Target: toprim domain-containing protein from Thermococcus sp.: MYAENYKRFLELIDEVREFEGAIVVEGPRDEVALRNLGVRVEIIRLSRLPLSETALIASSFGNVMILTDFDSAGEELAGKLLRYLEGFPCRVDSKTRRELRRIVKKDIKGVEDLYRLYLKTASVSDPQWRGYNEAKKDRASPHFS

Starting binder, a 74-residue minibinder: DNEEELRALKRRAKQISKRIRALKKQIKKLEKNSGSSGSSEAKKLKKTIRRAIKFLEKRLKEVNKEIKELEAAQ

In silico complex, binder last:
């Protein structure tokens, strides 16, 4: 992930952490990652329910964030789930996933890796920690710079 | 901290309970109207709602167990 996206990535993680409603993810490892990020709202896993039942349950919380994986299969699931949710009186956040995908798709495949990427990004953004890491890079380089 | 985590868990339990009650009301309304059609769509919707209730009741038990465990750790 390019350094110009570090700030936006951390902002998007804060938006996920502060979301009030229910968050829909694909599986239990995704839920674990979000709990480690400090998410405290209900997280609904797609793994055992038809999409229509998932949409019904999620809509009952009033606000729903769709956080399926960032690959093409996850994009397809997000679109299908959004279509079901449009049949219910709830607000749907599908934008956060789309922005995350644009920023992180070269680094990770899915939501289960967000916590690991967050820790890596936060440590690089610390000025003291950044200096240590740049020194290690220069020492490993074959050139004399 | 444990206190903030406990408050969040209790809020989740309350929200899940509220939704379970709303879904149970919806089932009762559909059953009152069952003489109007008995349609396959109405039957499918009732089945979907019953499964959603069962799912949420299981989640509520899990959240309540977490609450008890966290209270015992205080």
């Amino acid at each position: 992930m390019y350094a110009e996206n570090y700030k936006r990535f951390l902002e998007l993680i804060d938006e996920v952490r502060e979301f009030e409603g229910a968050i829909v993810v694909e599986g239990p490892r995704d839920e674990v990652a979000l709990r480690n990020l400090g998410v405290r709202v209900e997280i609904i896993r797609l793994s055992r329910l038809p999409l229509s039942e998932t949409a019904l349950i999620a809509s009952s919380f009033g606000n729903v964030m769709i956080l399926t994986d960032f690959d093409s299969a996850g994009e397809e699931l997000a679109g299908k789930l959004l279509r079901y949710l449009e049949g219910f009186p709830c607000r749907v956040d599908s934008k956060t996933r789309r922005e995350l995908r644009r920023i992180v798709k070269k680094d990770i495949k899915g939501v289960e890796d967000l916590y690991r990427l967050y820790l890596k990004t936060a440590s690089v953004s610390d000025p003291q920690w950044r200096g240590y890491n740049e020194a290690k890079k220069d020492r490993a380089s074959p050139h004399f710079s | 901290d444990n206190e903030e985590e406990l408050r969040a868990l209790k809020r989740r339990a309350k929200q899940i309970s509220k939704r379970i009650r709303a879904l149970k009301k919806q089932i009762k309304k559909l059953e009152k109207n069952s003489g109007s059609s008995g349609s396959s769509e109405a039957k499918k919707l009732k089945k979907t709602i019953r499964r959603a209730i069962k799912f949420l009741e299981k989640r509520l038990k899990e959240v309540n167990k977490e609450i008890k465990e966290l209270e015992a750790a205080q």

The structures and the outcomes below were both computed; no binding was measured.

## Step 1: Arg19Met

The mutation Arg19Met was predicted to be tolerated, with no clear gain or loss, so the incumbent stayed. Residue 19 sits on the binder's first helix, where Arg19 lay against the target's Ser60. Met19 touched Ser60 as well as Ile57 and Phe61, while the binder's Glu4 lost its packing against the target's Arg40. The wider greasy contact may have been offset by the loss of a charged, polar group.

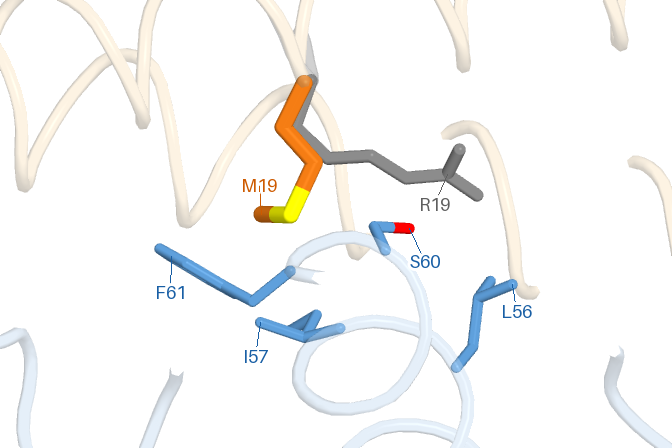
Close-up of Arg19Met beside target residues Leu56, Ile57, Ser60 and Phe61, with the old side chain gray, the new one orange and the target blue. These views use one predicted model apiece and draw its polar contacts as dashes; the text counts only contacts that most of the models share.

## Step 2: Glu5Asp

Glu5Asp was computed to be neutral, and the incumbent was kept. Glu5, near the start of the first helix, had only a loose contact with the target's Arg40. The shorter Asp5 formed a salt bridge with it. Both side chains carry a negative charge, which may be why the swap changed so little in the prediction.

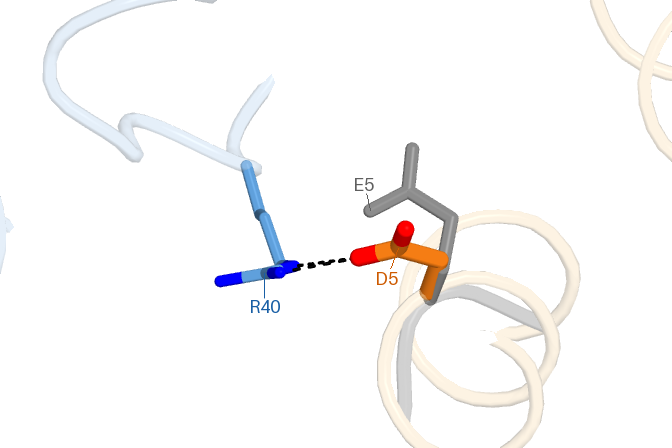
Close-up of Glu5Asp beside the target's Arg40.

## Step 3: Ile16Glu and Leu23Phe

Together, Ile16Glu and Leu23Phe were disfavored by the calculation, and neither was carried forward. Both positions are on the first helix. Ile16 had brushed the target's Glu42 and Phe61; Leu23 had no lasting contact with the target. The model gave no dependable placement for either new side chain. One plausible problem was the negative charge of Glu16 arriving near Glu42, but the pair was not separated, so the share of each mutation is unknown.

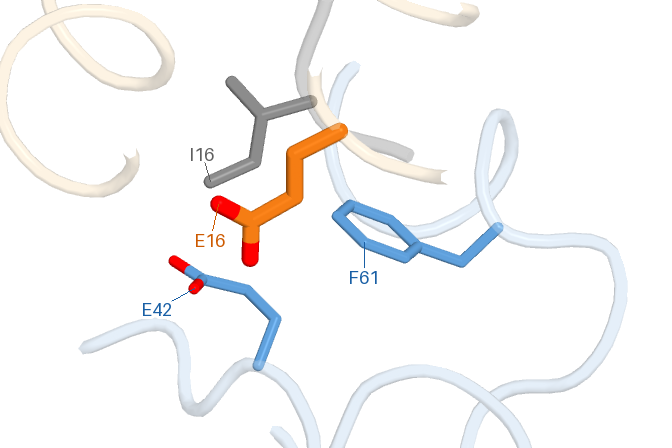
Close-up of Ile16Glu beside target residues Glu42 and Phe61.

## Step 4: Arg59Gln

Arg59Gln underperformed in silico, and the incumbent kept its arginine. Arg59, on the binder's second helix, made salt bridges with the target's Glu31 and Glu42, although the target's Arg35, of like charge, was also close. Gln59 had no reliably modelled position. Glutamine is polar but uncharged, so it could not replace those salt bridges, a likely reason for the predicted loss.

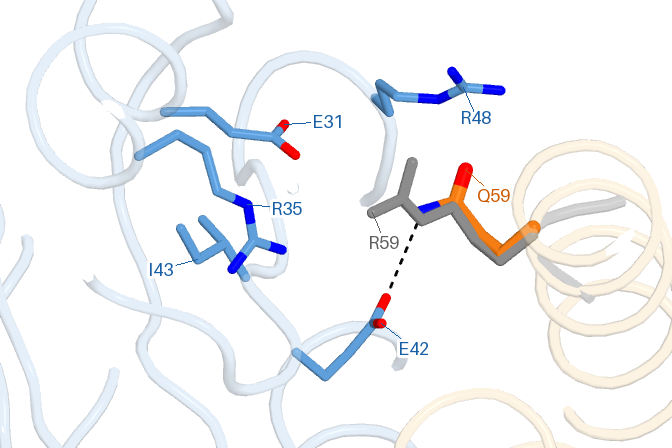
Close-up of Arg59Gln beside target residues Glu31, Arg35, Glu42, Ile43 and Arg48.

## Step 5: Ala8Met and Arg51Gln

The combination of Ala8Met and Arg51Gln was predicted to be strongly damaging, and the incumbent stood. Ala8, on the first helix, rested against the target's Arg40; Arg51, on the second, paired with the target's Glu53 through a salt bridge. Neither replacement was placed with confidence. Met8 was much bulkier and Gln51 lacked the positive charge. Either change could have hurt, and this step could not tell them apart.

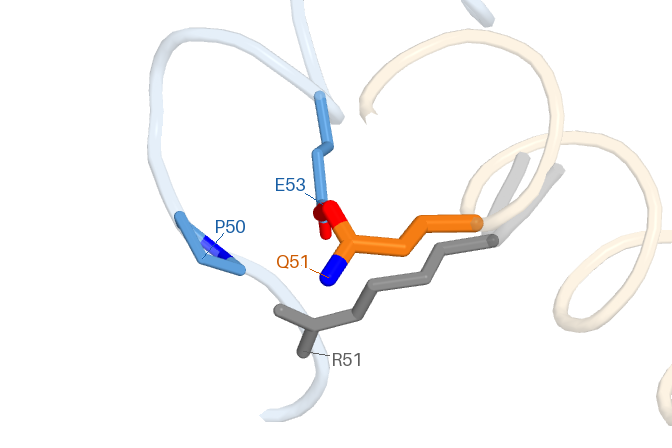
Close-up of Arg51Gln beside target residues Pro50 and Glu53.

## Step 6: Arg12Glu and Phe55Ile

Arg12Glu with Phe55Ile was computed to be unfavorable, so both were dropped. On the first helix, Arg12 lay against the target's Val41 and formed a salt bridge with Glu42, with Arg35 of like charge nearby. On the second, Phe55 sat against the target's Leu49 and Ile57. No trustworthy pose emerged for the new residues. Glu12 would have set a negative charge near Glu42, and Ile55 gave up an aromatic ring; the two effects remained entangled.

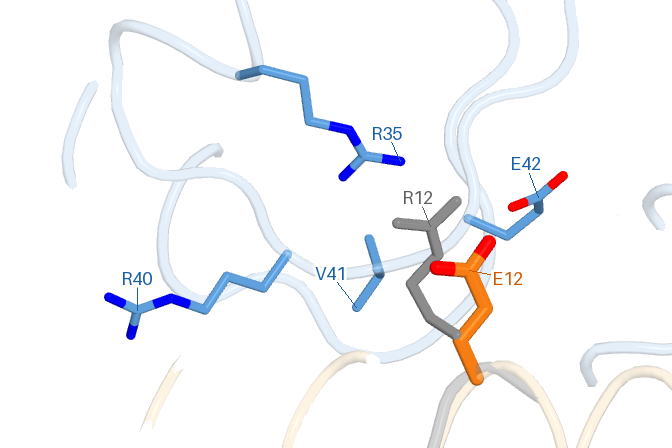
Close-up of Arg12Glu, laid onto the earlier design's pose, beside target residues Arg35, Arg40, Val41 and Glu42.

## Step 7: Phe55Tyr

Phe55Tyr outperformed the incumbent in silico and became the new incumbent. Phe55 had covered the target's Leu49 and Ile57 from the second helix. Tyr55 kept both contacts and added Ile44 and Arg48. Tyrosine retains the aromatic ring and adds a polar hydroxyl, which may suit a patch where greasy and charged residues meet.

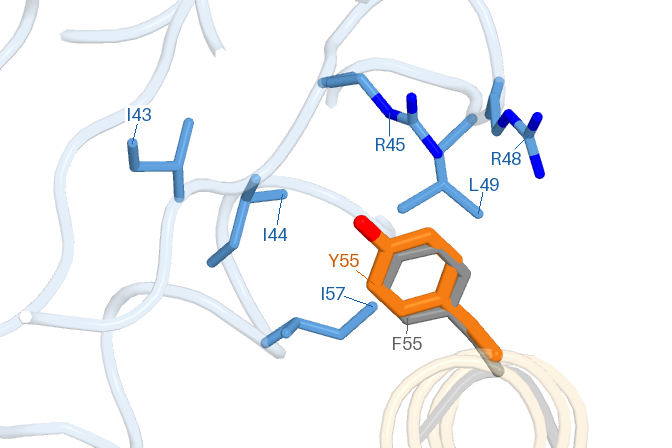
Close-up of Phe55Tyr beside target residues Ile43, Ile44, Arg45, Arg48, Leu49 and Ile57.

## Step 8: Arg59Trp and Glu62Tyr

Made on the Tyr55 design, Arg59Trp plus Glu62Tyr was strongly disfavored by the calculation, and the incumbent stayed. Arg59 still bridged the target's Glu31 and Glu42, with Arg35 and Arg45 of like charge close by. Glu62, further along the same helix, lightly touched Arg45 and Arg48. The new aromatics had no confident placement. Both mutations removed charge from a charged region, a probable cause of the predicted loss, though not one that can be assigned to either alone.

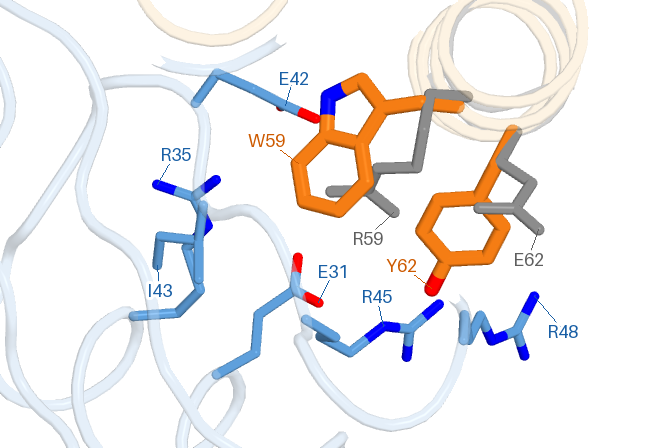
Close-up of Arg59Trp and Glu62Tyr, laid onto the earlier design's pose, beside target residues Glu31, Arg35, Glu42, Ile43, Arg45 and Arg48.

## Step 9: Arg12Met

On its own, Arg12Met was predicted to be damaging, and Arg12 was retained. Met12 kept the contact with the target's Val41 but lost both the packing and the salt bridge with Glu42. Elsewhere, the binder's Ala52 gained a contact with the target's Leu56. Methionine can supply greasy surface but no positive charge, so the missing partner for Glu42 probably mattered.

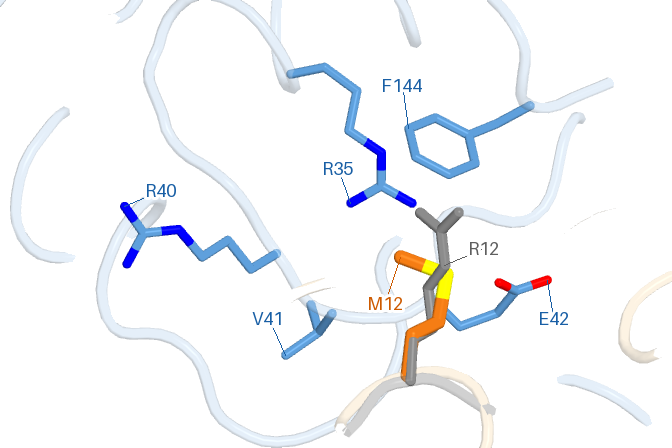
Close-up of Arg12Met, with the old binder laid onto the new pose, beside target residues Arg35, Arg40, Val41, Glu42 and Phe144.

## Step 10: Glu5Asp

Glu5Asp, now made in the Tyr55 design, was again computed to be neutral, and the incumbent did not change. As before, a loose touch on the target's Arg40 became a salt bridge. This time the binder's Arg12 lost its packing against the target's Glu42, though its salt bridge remained. The new pairing may have been balanced by that small loss, or may simply have added little.

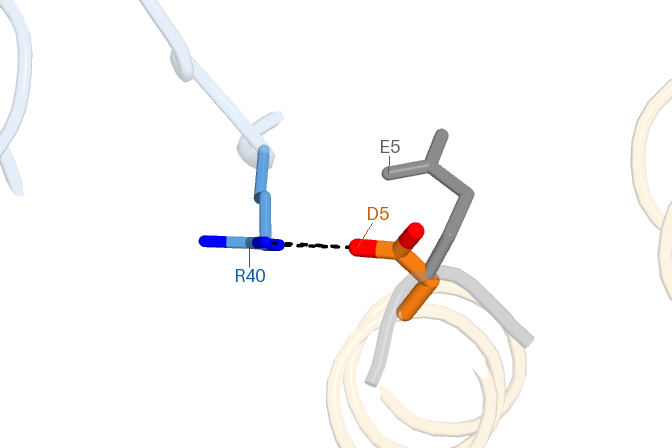
Close-up of Glu5Asp beside the target's Arg40.

## Step 11: Glu4Gln and Arg12Glu

Glu4Gln and Arg12Glu together were predicted to be strongly damaging, and neither was kept. Glu4 had a salt bridge with the target's Arg40, and Arg12 had one with Glu42. Neither new side chain was modelled with confidence. The pair removed one charge and reversed another, which could have undone both attractions. Arg12 had already proved sensitive in the calculation, but the cost of Glu4Gln was not isolated.

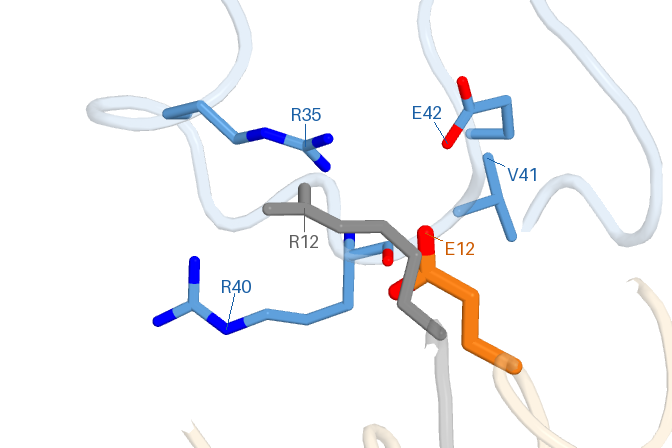
Close-up of Arg12Glu beside target residues Arg35, Arg40, Val41 and Glu42.

## Step 12: Leu56Ser and Glu62Tyr

Leu56Ser with Glu62Tyr was disfavored by the calculation, leaving the incumbent in place. Leu56, on the second helix, had been firmly against the target's Ile57; Ser56 made only slight contact. Tyr62 left the neighborhood of Arg45 and Arg48 for a weak touch on Phe144. The binder's Arg19 also lost a side-chain hydrogen bond to the backbone of the target's Ser60. Serine is small and polar, a poor substitute beside isoleucine, but Tyr62 may have contributed too.

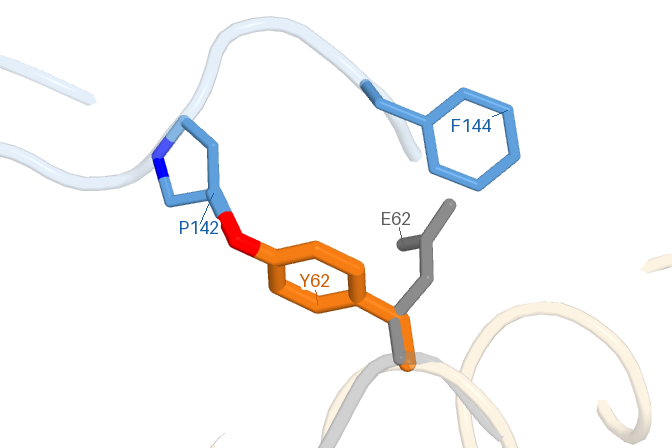
Close-up of Glu62Tyr, with the old binder laid onto the new pose, beside target residues Pro142 and Phe144.

## Step 13: Arg19Gln and Leu23Phe

Arg19Gln and Leu23Phe were together predicted to be strongly advantageous, and both were carried into a new incumbent. Gln19 kept the side-chain hydrogen bond to the backbone of Ser60 and the contact with that residue, but lost Phe61. Phe23 settled against the target's Leu56, which Leu23 had only grazed. The larger aromatic surface may explain part of the gain. Still, the mutations were not tested apart, and Leu23Phe had earlier been part of a losing pair.

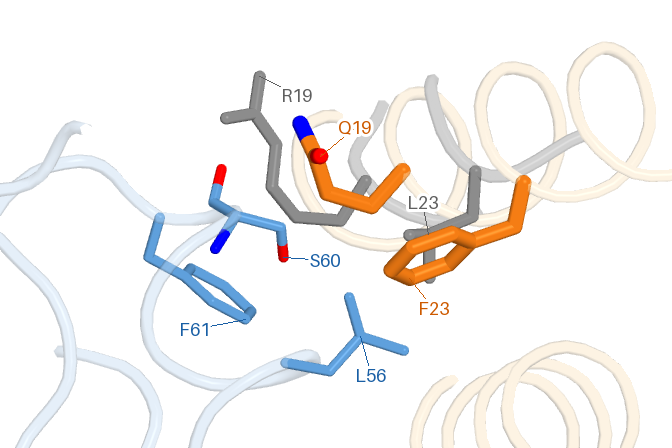
Close-up of Arg19Gln and Leu23Phe beside target residues Leu56, Ser60 and Phe61.

## Step 14: Phe23Tyr and Tyr55Phe

Phe23Tyr combined with Tyr55Phe underperformed heavily in silico, and the incumbent was retained. Tyr23 had only light contact with the target's Leu56, Ile57 and Ser60, whereas Phe23 had sat firmly on Leu56. Phe55 held Leu49 and Ile57 and even gained Ile44. Gln19 lost its hydrogen bond to Ser60's backbone, and Arg51 its packing on Glu53. The added polarity at 23 may have suited greasy Leu56 less well, but the loss belonged to the pair.

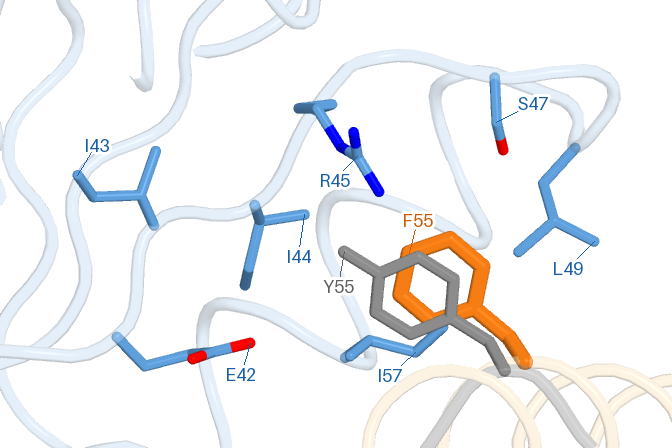
Close-up of Tyr55Phe beside target residues Glu42, Ile43, Ile44, Arg45, Ser47, Leu49 and Ile57.

## Step 15: Glu4Asn and Arg51Ile

The pair Glu4Asn and Arg51Ile was predicted to be tolerated, without enough change to replace the incumbent. Asn4 lost the contact with the target's Arg40. Ile51 stayed against Glu53 but could not keep the salt bridge. Meanwhile, the binder's Thr48 gained contact with the target's Leu56, which may have compensated in part. In this design, neither original charge appeared indispensable.

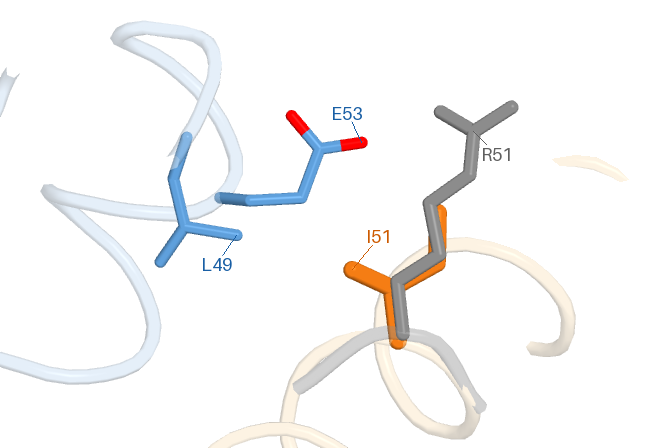
Close-up of Arg51Ile beside target residues Leu49 and Glu53.

## Step 16: Glu5Asp and Arg51Gln

Glu5Asp and Arg51Gln were computed to be neutral together, and the incumbent stayed. Asp5 gained a salt bridge with the target's Arg40, while Gln51 gave one up with Glu53 but remained in contact with it. One gained charge pair may have balanced one lost. Arg51Gln had previously appeared in a heavily losing pair with Ala8Met, which casts some suspicion on Met8, although the surrounding design had since changed.

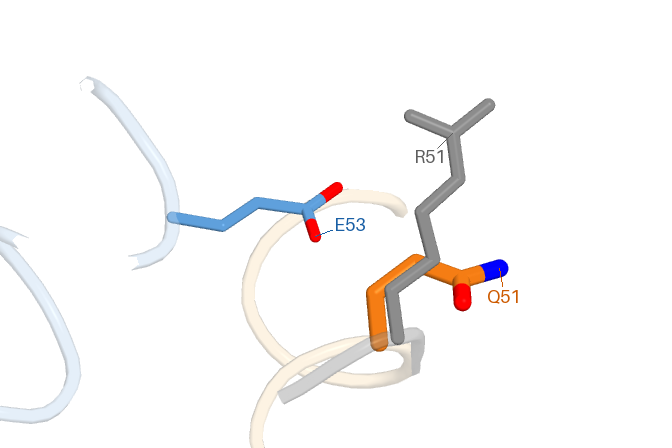
Close-up of Arg51Gln beside the target's Glu53.

## Step 17: Ala22Asn and Thr48Ala

Ala22Asn with Thr48Ala was favored by the calculation, and both mutations entered the new incumbent. Residue 22, on the first helix, had no steady target contact before or after. Ala48, on the second, still lay against Glu53, as Thr48 had. Around them, the binder's Gln19 and Leu56 gained contact with the target's Phe61, while Arg51 lost its packing on Glu53. These contacts do not clearly explain the gain, nor which mutation produced it.

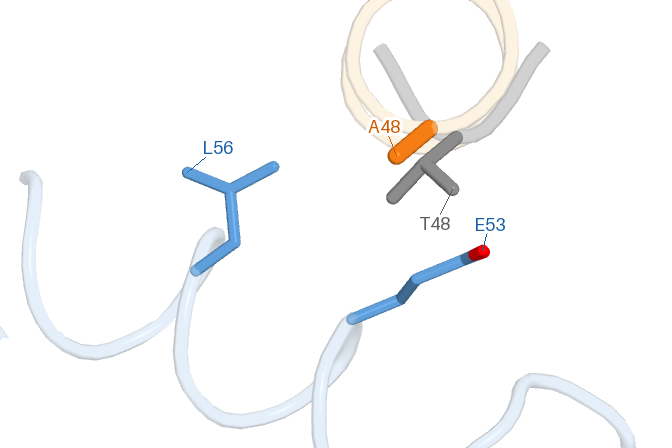
Close-up of Thr48Ala beside target residues Glu53 and Leu56.

## Final design and lessons

The overall best design carried Arg19Gln, Ala22Asn, Leu23Phe, Thr48Ala and Phe55Tyr, and was predicted to be far better than the start: DNEEELRALKRRAKQISKQIRNFKKQIKKLEKNSGSSGSSEAKKLKKAIRRAIKYLEKRLKEVNKEIKELEAAQ

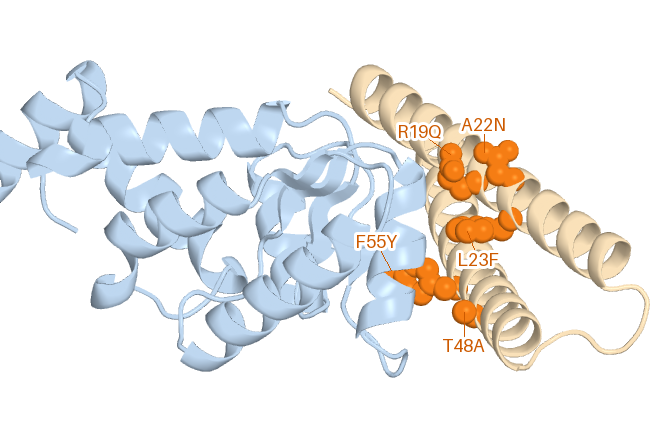
The whole final complex, with the target pale blue, the binder pale orange and the side chains that differ from the start shown as orange spheres.

The predictions favored a binder that matches the target's charges around a greasy center. Positive side chains were wanted at 12 and 59. Arg12 paired with the target's Glu42, and Arg59 with Glu31 and Glu42; every replacement tried at either position lost, including Arg12Met and Arg59Gln alone.

Position 55 favored an aromatic residue with a polar group. Tyr55 beat Phe55 in a direct comparison, and in the final model it contacted Ile44 and Ile57 and made a side-chain hydrogen bond to the backbone of Arg45. Position 23 appeared to favor phenylalanine, against Leu56 and Ser60, though its gain came alongside Arg19Gln. Leu56 was best left greasy, facing Ile57 and Phe61; its serine replacement was tested only with Glu62Tyr.

Other positions were more forgiving. Glu5Asp was neutral alone, and Arg51 could be replaced in two neutral pairs. Glu4Asn was tolerated in one of those, but Glu4Gln lost heavily beside Arg12Glu. Alanine at 48 was acceptable, with its own benefit unproven.

The predictions advised against removing or reversing the charge at 12 and removing it at 59. They also urged caution, on evidence from pairs only, about a bulky residue at 8, a negative charge at 16 and tyrosine at 62.